# A minibinder against a PadR family regulator

The surface covered by this binder combined the faces of helices with nearby strands and loops, presenting aromatic side chains among charged ones. It belonged to a DNA-binding PadR family transcriptional regulator from Bacillota, of which the sequence below may be a single domain. All structures and binding outcomes described here were computed, not measured.

Target: MATDISKDLIRGHTDTIVLNILAQGDSYGYQIAKTVRMLSQNQYEINEATLYTIFRRLTKADAIESYWGDESQGSRRKYYHITNAGQTMLTDAQAAWDFAKVVIDELVTGQVPNPSGKPNVKVAGDEEI

Starting binder: SDLEYAQYLTNIAMRYFFEGNDEKAKRLGRYVKRFMERNLGDVDDEDVSDLFDLLDDFLKEFQ

The two are predicted to dock like this:
């Protein structure tokens, strides 16, 4: 039984994961990291430097913005908010993933789609495209 | 290694920051920056350079 997902498998999707969490409501770093772990059923724990790097990249892209959760001086939690541009980025990334997951699954498992749209019929000699 | 130690401490500093403990985050972040300057300042390595850049941006949170 695997205890962690491969970091190579998840690396291209961590921005989308963070944007999706923020689309459900503003949040802060500790809570976001906890939510990632919970949603993955403890199969993935994002480390703090990775998460901070994502916040930095998404902020520079205007996909999120930050604010302090308290107006007074001193120790405060920095909250993140997804912008309209971030929501568009998220929607586009989710659509791209919906297509990619089908293609990747077919390639990894060796299944090919039936090009006719009809039920598969076994043919001798050349069953694969 | 010195890079692995600096990476470990950077994660701890960022955990303090995420928890709202700006004082500990700032102190540890500054410590890691000085440690890297003393021990990794002449190292020509992409991972070292990336960590310097990350720490520089992180420390701006406390300006």
């Amino acid at each position: 039984m695997a205890t962690d997902i491969s970091k190579d498998l998840i690396r291209g999707h961590t921005d989308t994961i963070v944007l999706n969490i923020l689309a459900q409501g503003d949040s802060y770093g500790y809570q976001i990291a906890k939510t990632v772990r919970m949603l993955s059923q403890n199969q993935y724990e994002i480390n703090e430097a990775t998460l901070y790097t994502i916040f930095r990249r998404l902020t520079k892209a205007d996909a999120i913005e930050s604010y302090w959760g308290d107006e007074s001086q001193g120790s405060r939690r920095k909250y993140y908010h997804i912008t309209n541009a971030g929501q568009t980025m998220l929607t586009d990334a989710q659509a791209a993933w919906d297509f990619a997951k089908v293609v990747i699954d077919e390639l990894v498992t060796g299944q090919v789609p039936n090009p006719s749209g009809k039920p598969n019929v076994k043919v001798a000699g050349d069953e694969e495209i | 290694s010195d890079l692995e130690y600096a990476q470990y401490l950077t994660n701890i500093a960022m955990r303090y920051f995420f928890e709202g403990n700006d004082e500990k985050a700032k102190r540890l972040g500054r410590y890691v920056k000085r440690f890297m300057e003393r021990n990794l300042g002449d190292v020509d390595d992409e991972d070292v350079s990336d960590l310097f850049d990350l720490l520089d941006d992180f420390l701006k949170e406390f300006q």

The binder had 63 residues and three helices. Its first helix lay against the target's E48, A49 and Y52 and reached Y30 and W68, while its third met the target's Y52, R56 and K78. Each round mutated the best design so far, called the parent. All mutations were in the binder.

## 1. L55F

The L55F mutation was predicted to hurt binding severely. Neither leucine nor phenylalanine at this third-helix position kept contact with the target. Elsewhere, binder E19 lost its backbone hydrogen bond to target R77. The larger ring may have shifted this parent's helices, but no direct contact explained the result. The parent was kept.

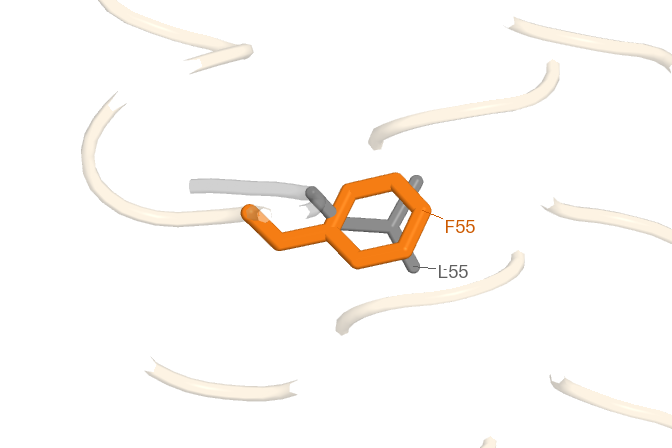
L55F, with no target residue near enough to draw; close-ups show old side chains in gray, new ones in orange and target residues in blue. In every panel, a dashed line is a polar contact in that particular model; only those that persist from model to model count as bonds in the text.

## 2. R15K, D22N and F58S

Under R15K, D22N and F58S, predicted binding was impaired. In the first helix, K15 still lay against target E48 but lacked arginine's salt bridge. In the third, S58 offered target Y52 a small polar group in place of a ring. These losses may have outweighed the gains: second-helix position 22, formerly just grazing the target, hydrogen-bonded to its R76 backbone, and binder N11 and L54 reached target N47 and R56, respectively. The mutations were dropped.

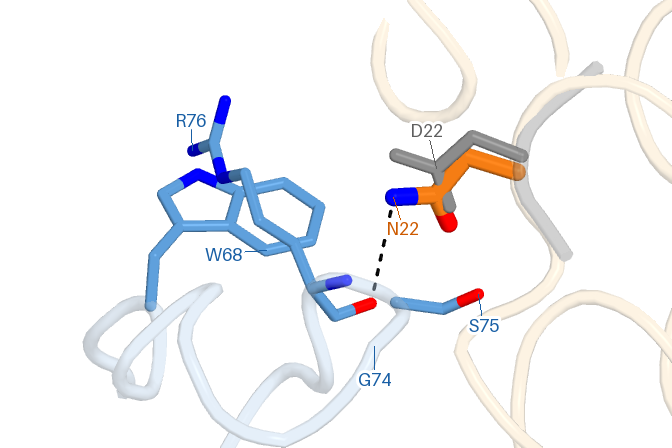
D22N beside target W68, G74, S75 and R76.

## 3. D22Y, L54H and D57W

With D22Y, L54H and D57W, the modelled interaction was badly undermined, and the parent stood. The variant could not be placed reliably on the target. In the parent's third helix, L54 had rested on target Y52 and D57 had paired with target R56. Removing that charge pair while adding bulky rings was a plausible cause, though no mutation could be singled out.

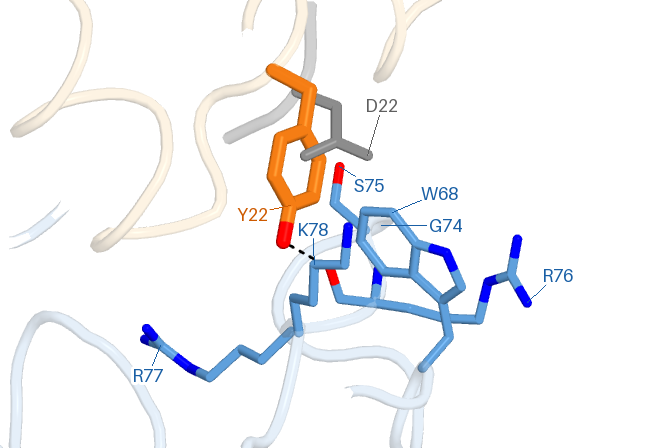
D22Y with target W68 and the stretch from G74 to K78.

## 4. F18Y and E19Q

The variant carrying F18Y and E19Q was predicted to bind about as well as the parent, which was retained. Near the end of the first helix, Y18 kept phenylalanine's seat among target G29, Y30, E48, L51, Y52 and F55, adding hydrogen bonds to the E48 and Y52 backbone. Binder N11 also settled against E48, but Q19 lost the backbone bond to target R77. The pocket appeared to accept either ring, although gains and losses may have cancelled.

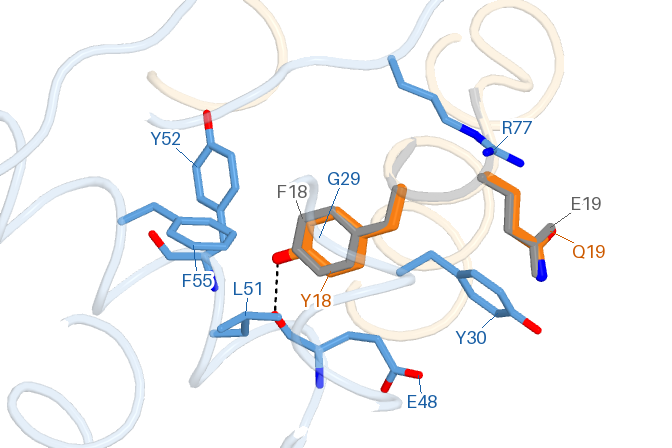
F18Y and E19Q among target G29, Y30, E48, L51, Y52, F55 and R77.

## 5. S1P, N11D and L54F

When S1P, N11D and L54F were introduced, predicted binding declined sharply, leaving no trustworthy pose. Binder S1 had made no lasting contact, but N11, in the first helix, had hydrogen-bonded to the backbone of target A49. Aspartate lacks the amide donor and might have been repelled by target E48, while F54 might have crowded target Y52. None was carried forward.

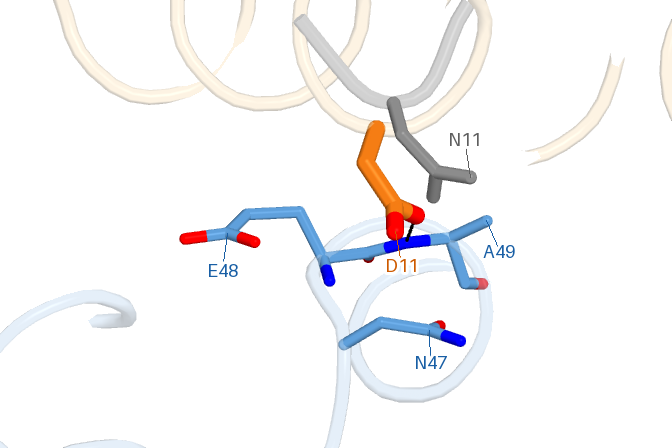
N11D near target N47, E48 and A49.

## 6. D42G

D42G made the binder bind worse in the prediction and was discarded. This loop position held no steady target contact in either form, though the backbone bond from binder E19 to target R77 again disappeared. Glycine may have loosened the loop, but the contacts left the cause uncertain.

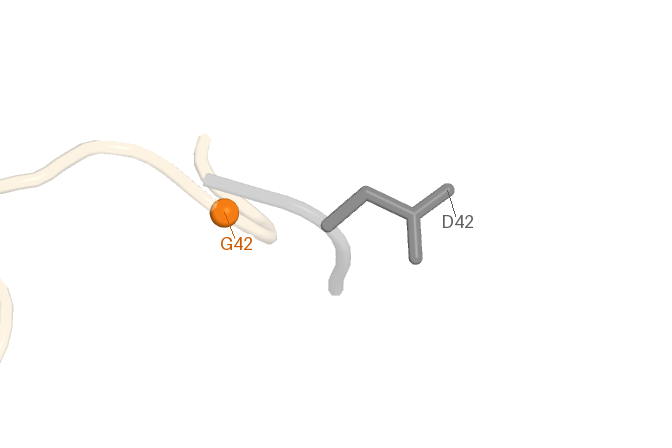
D42G, with no target residue close enough to show.

## 7. F18K

The F18K mutation was computed to hurt binding greatly. Phenylalanine had filled the pocket lined by target Y30, L51, Y52 and F55; with lysine, no dependable binding arrangement emerged. This single mutation suggested that the largely nonpolar pocket suited a ring far better than a flexible, charged chain, even with target E48 nearby. F18 stayed.

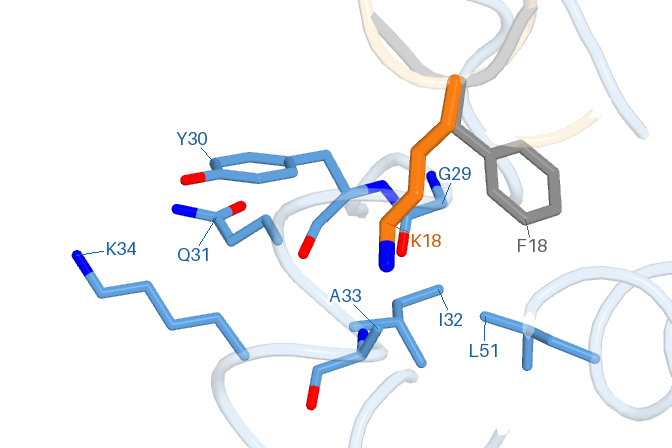
F18K laid onto the parent's pose, with target G29 to K34 and L51.

## 8. E23D, D57E and E61Y

Under E23D, D57E and E61Y, modelled binding was strongly impaired, and the binder's placement became uncertain. Binder E23 had no stable partner on the target, but E61, in the third helix, had hydrogen-bonded to target Y52 and formed a salt bridge with K78. Tyrosine could not supply that charge, and lengthening D57 may have disturbed its pairing with target R56. The parent remained.

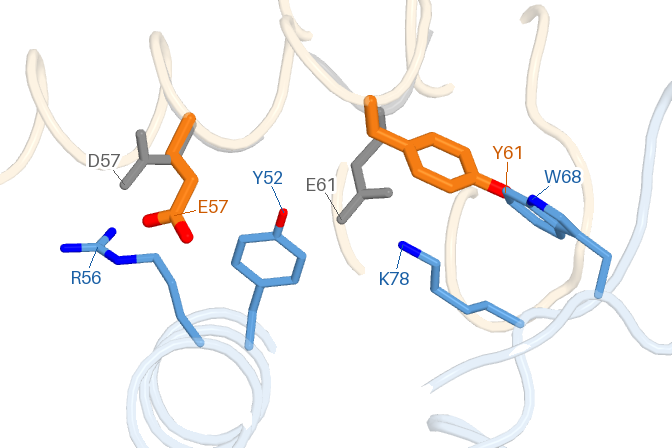
D57E and E61Y laid onto the parent's pose, with target Y52, R56, W68 and K78.

## 9. Q7E and F17Y

Owing to Q7E and F17Y, both in the first helix, the predicted interaction was severely undermined, with no reliable complex. Binder F17 had nestled against target W68 and K78, where an added hydroxyl may have been hard to accommodate. Q7 had made no steady contact, but an effect of the new charge could not be excluded. Both were dropped.

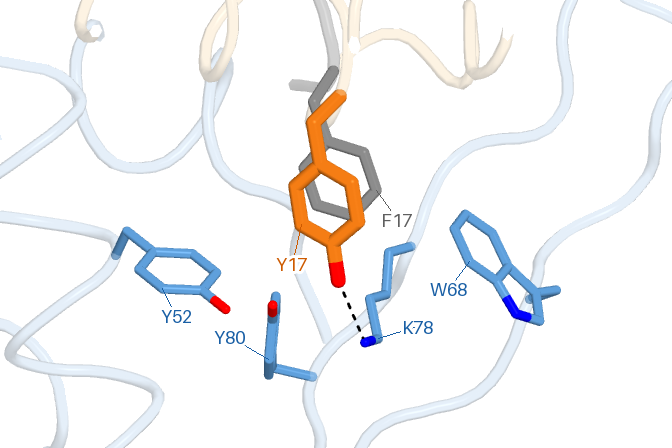
F17Y beside target Y52, W68, K78 and Y80.

## 10. D2Y and E19M

The variant with D2Y and E19M was predicted to bind better and became the parent. Position 2, at the start of the first helix, remained out of steady contact. At the other end, M19 kept the backbone bond to target R77 and newly leaned on target Y30, while binder N11 packed against target E48. Methionine's nonpolar chain probably suited the aromatic ring better than glutamate did, although the mutations were not tested separately.

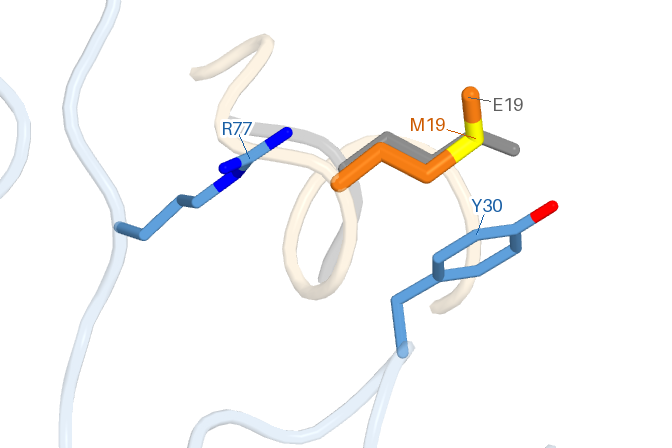
E19M with target Y30 and R77.

## 11. M14L, D22E and E61R

When M14L, D22E and E61R entered the new parent, expected binding declined steeply, and no pose could be trusted. Binder M14 had fitted against target E48, A49 and Y52, and D22 had by now formed a salt bridge with target R76. Branching at 14 or extra length at 22 may have spoiled these fits, while R61 would have set a positive charge near target K78. The set was rejected.

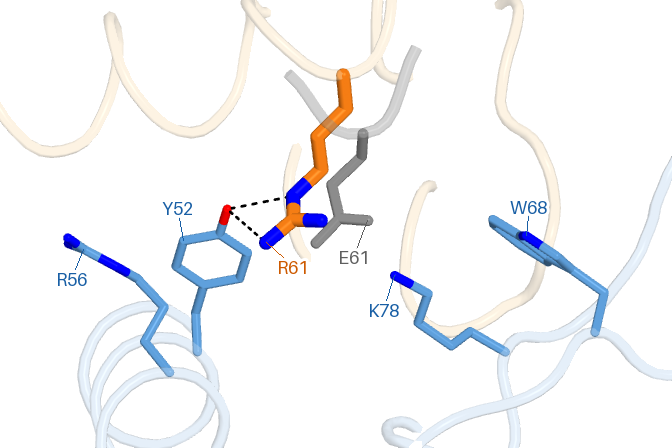
E61R near target Y52, R56, W68 and K78.

## 12. E4A, T10V and V32T

Together, E4A, T10V and V32T made the binder bind better in the model, and all were carried forward. Positions 4 and 10, in the first helix, and 32, in the second, had no persistent target contact before or after. The contacts did not explain the gain; an effect on the binder's own fold was possible.

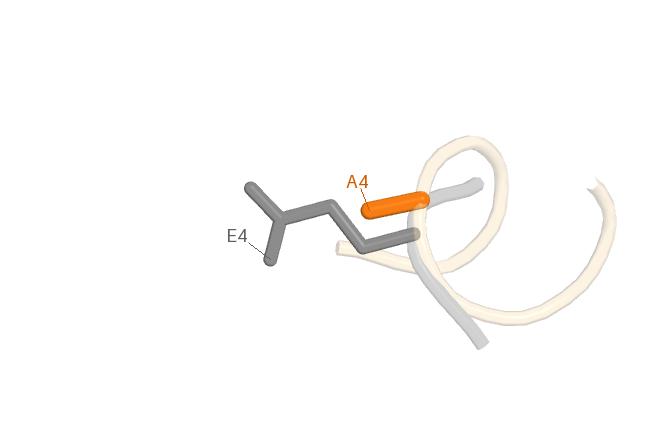
E4A, with no target residue within drawing range.

## 13. D22F

The D22F mutation was predicted to hurt binding and was not kept. At the start of the second helix, it exchanged a salt bridge with target R76 for packing against target W68. The charge pair was apparently worth more here than the aromatic contact.

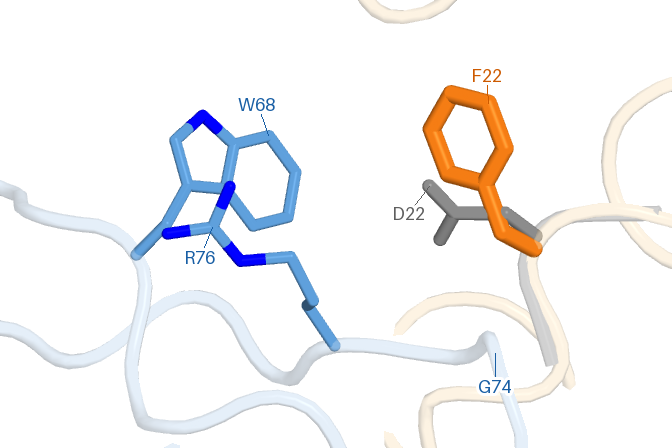
D22F beside target W68, G74 and R76.

## 14. N11S, F18E and G20R

Under N11S, F18E and G20R, computed binding was greatly impaired, with no convincing placement, so the parent stood. Binder N11 had bonded to the backbone of target E48 and A49, and loop residue G20 to that of target R76. Serine may have been too short and arginine too bulky to preserve these bonds. Glutamate at 18, like lysine earlier, replaced the pocket's ring with a charge.

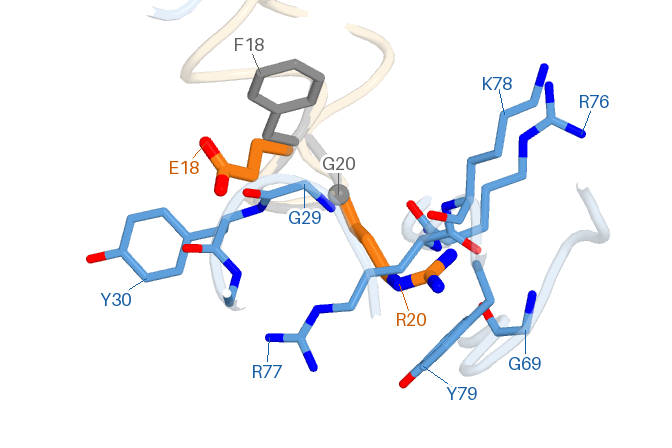
F18E and G20R laid onto the parent's pose, with target G29 to Q31, G69 and R76 to Y79.

## 15. L55F

With L55F, the predicted interaction was reinforced, and the variant became the parent. Position 55 still made no steady target contact, but its neighbour L54 now reached target A49, suggesting an adjustment of the third helix. The same mutation had been very unfavourable in round 1. The mutations adopted since then may have helped accommodate the ring, though which ones mattered was unknown.

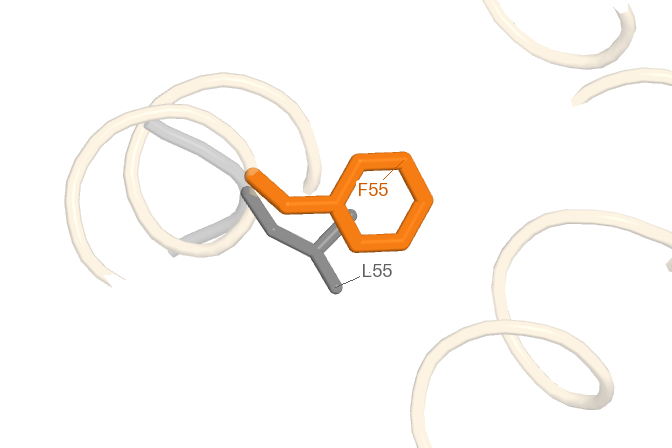
L55F, with no target residue near enough to appear.

## 16. N11K, R15Y and E61K

The variant bearing N11K, R15Y and E61K was predicted to bind far worse, lacked a credible pose and was discarded. It gave up the amide that had bonded to the target's backbone, along with the charges that had paired with target E48 and K78. Lost complementarity was the likely cause, though the individual effects could not be separated.

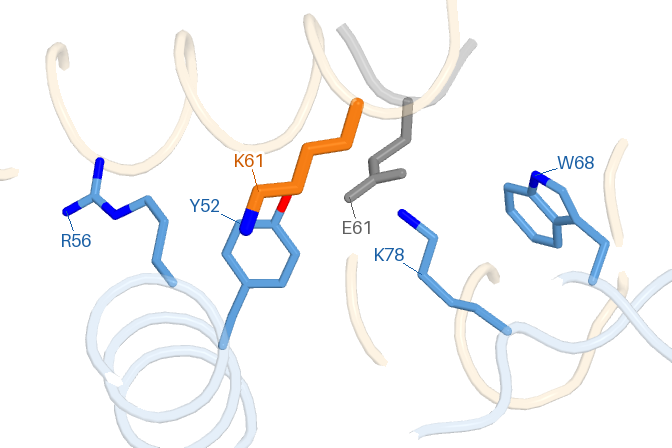
E61K laid onto the parent's pose, with target Y52, R56, W68 and K78.

## The final design and the target's preferences

The best design came from round 15 and carried D2Y, E4A, T10V, E19M, V32T and L55F. It was predicted to bind far better than the start, with a confidently modelled interface.

Final binder: SYLAYAQYLVNIAMRYFFMGNDEKAKRLGRYTKRFMERNLGDVDDEDVSDLFDLFDDFLKEFQ

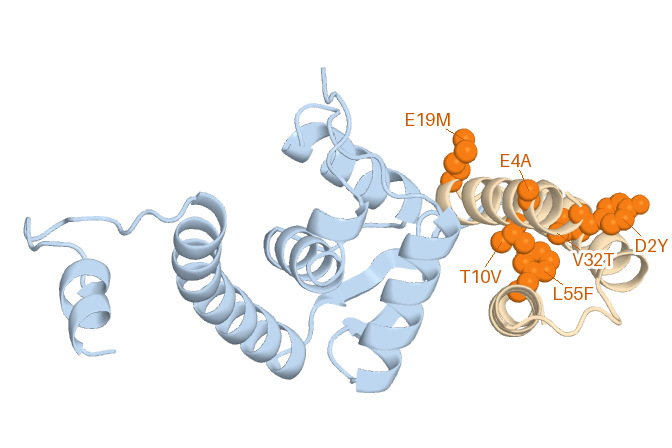
The final complex, with the target in pale blue, the binder in pale orange and side chains that differ from the start as orange spheres.

The predictions favoured a nonpolar centre: an aromatic ring at binder position 18, phenylalanine or apparently tyrosine, in the pocket lined by target Y30, L51, Y52 and F55. In the best design, binder M14, L54 and F58 surrounded target Y52, F17 met target W68, and M19 lay against target Y30.

Around that centre they favoured complementary charges, with arginine at binder position 15 for target E48 and acids at 22, 57 and 61 for target R76, R56 and K78, respectively. Binder N11 and G20 supplied hydrogen bonds to the target's backbone.

The clearest things to avoid were a charge in place of the ring at 18, phenylalanine in place of the acid at 22, and glycine at 42. Replacing E61 also always accompanied a large predicted loss, though only in combined mutations. Positions without target contact mattered too, and the predicted value of phenylalanine at 55 depended on the rest of the binder.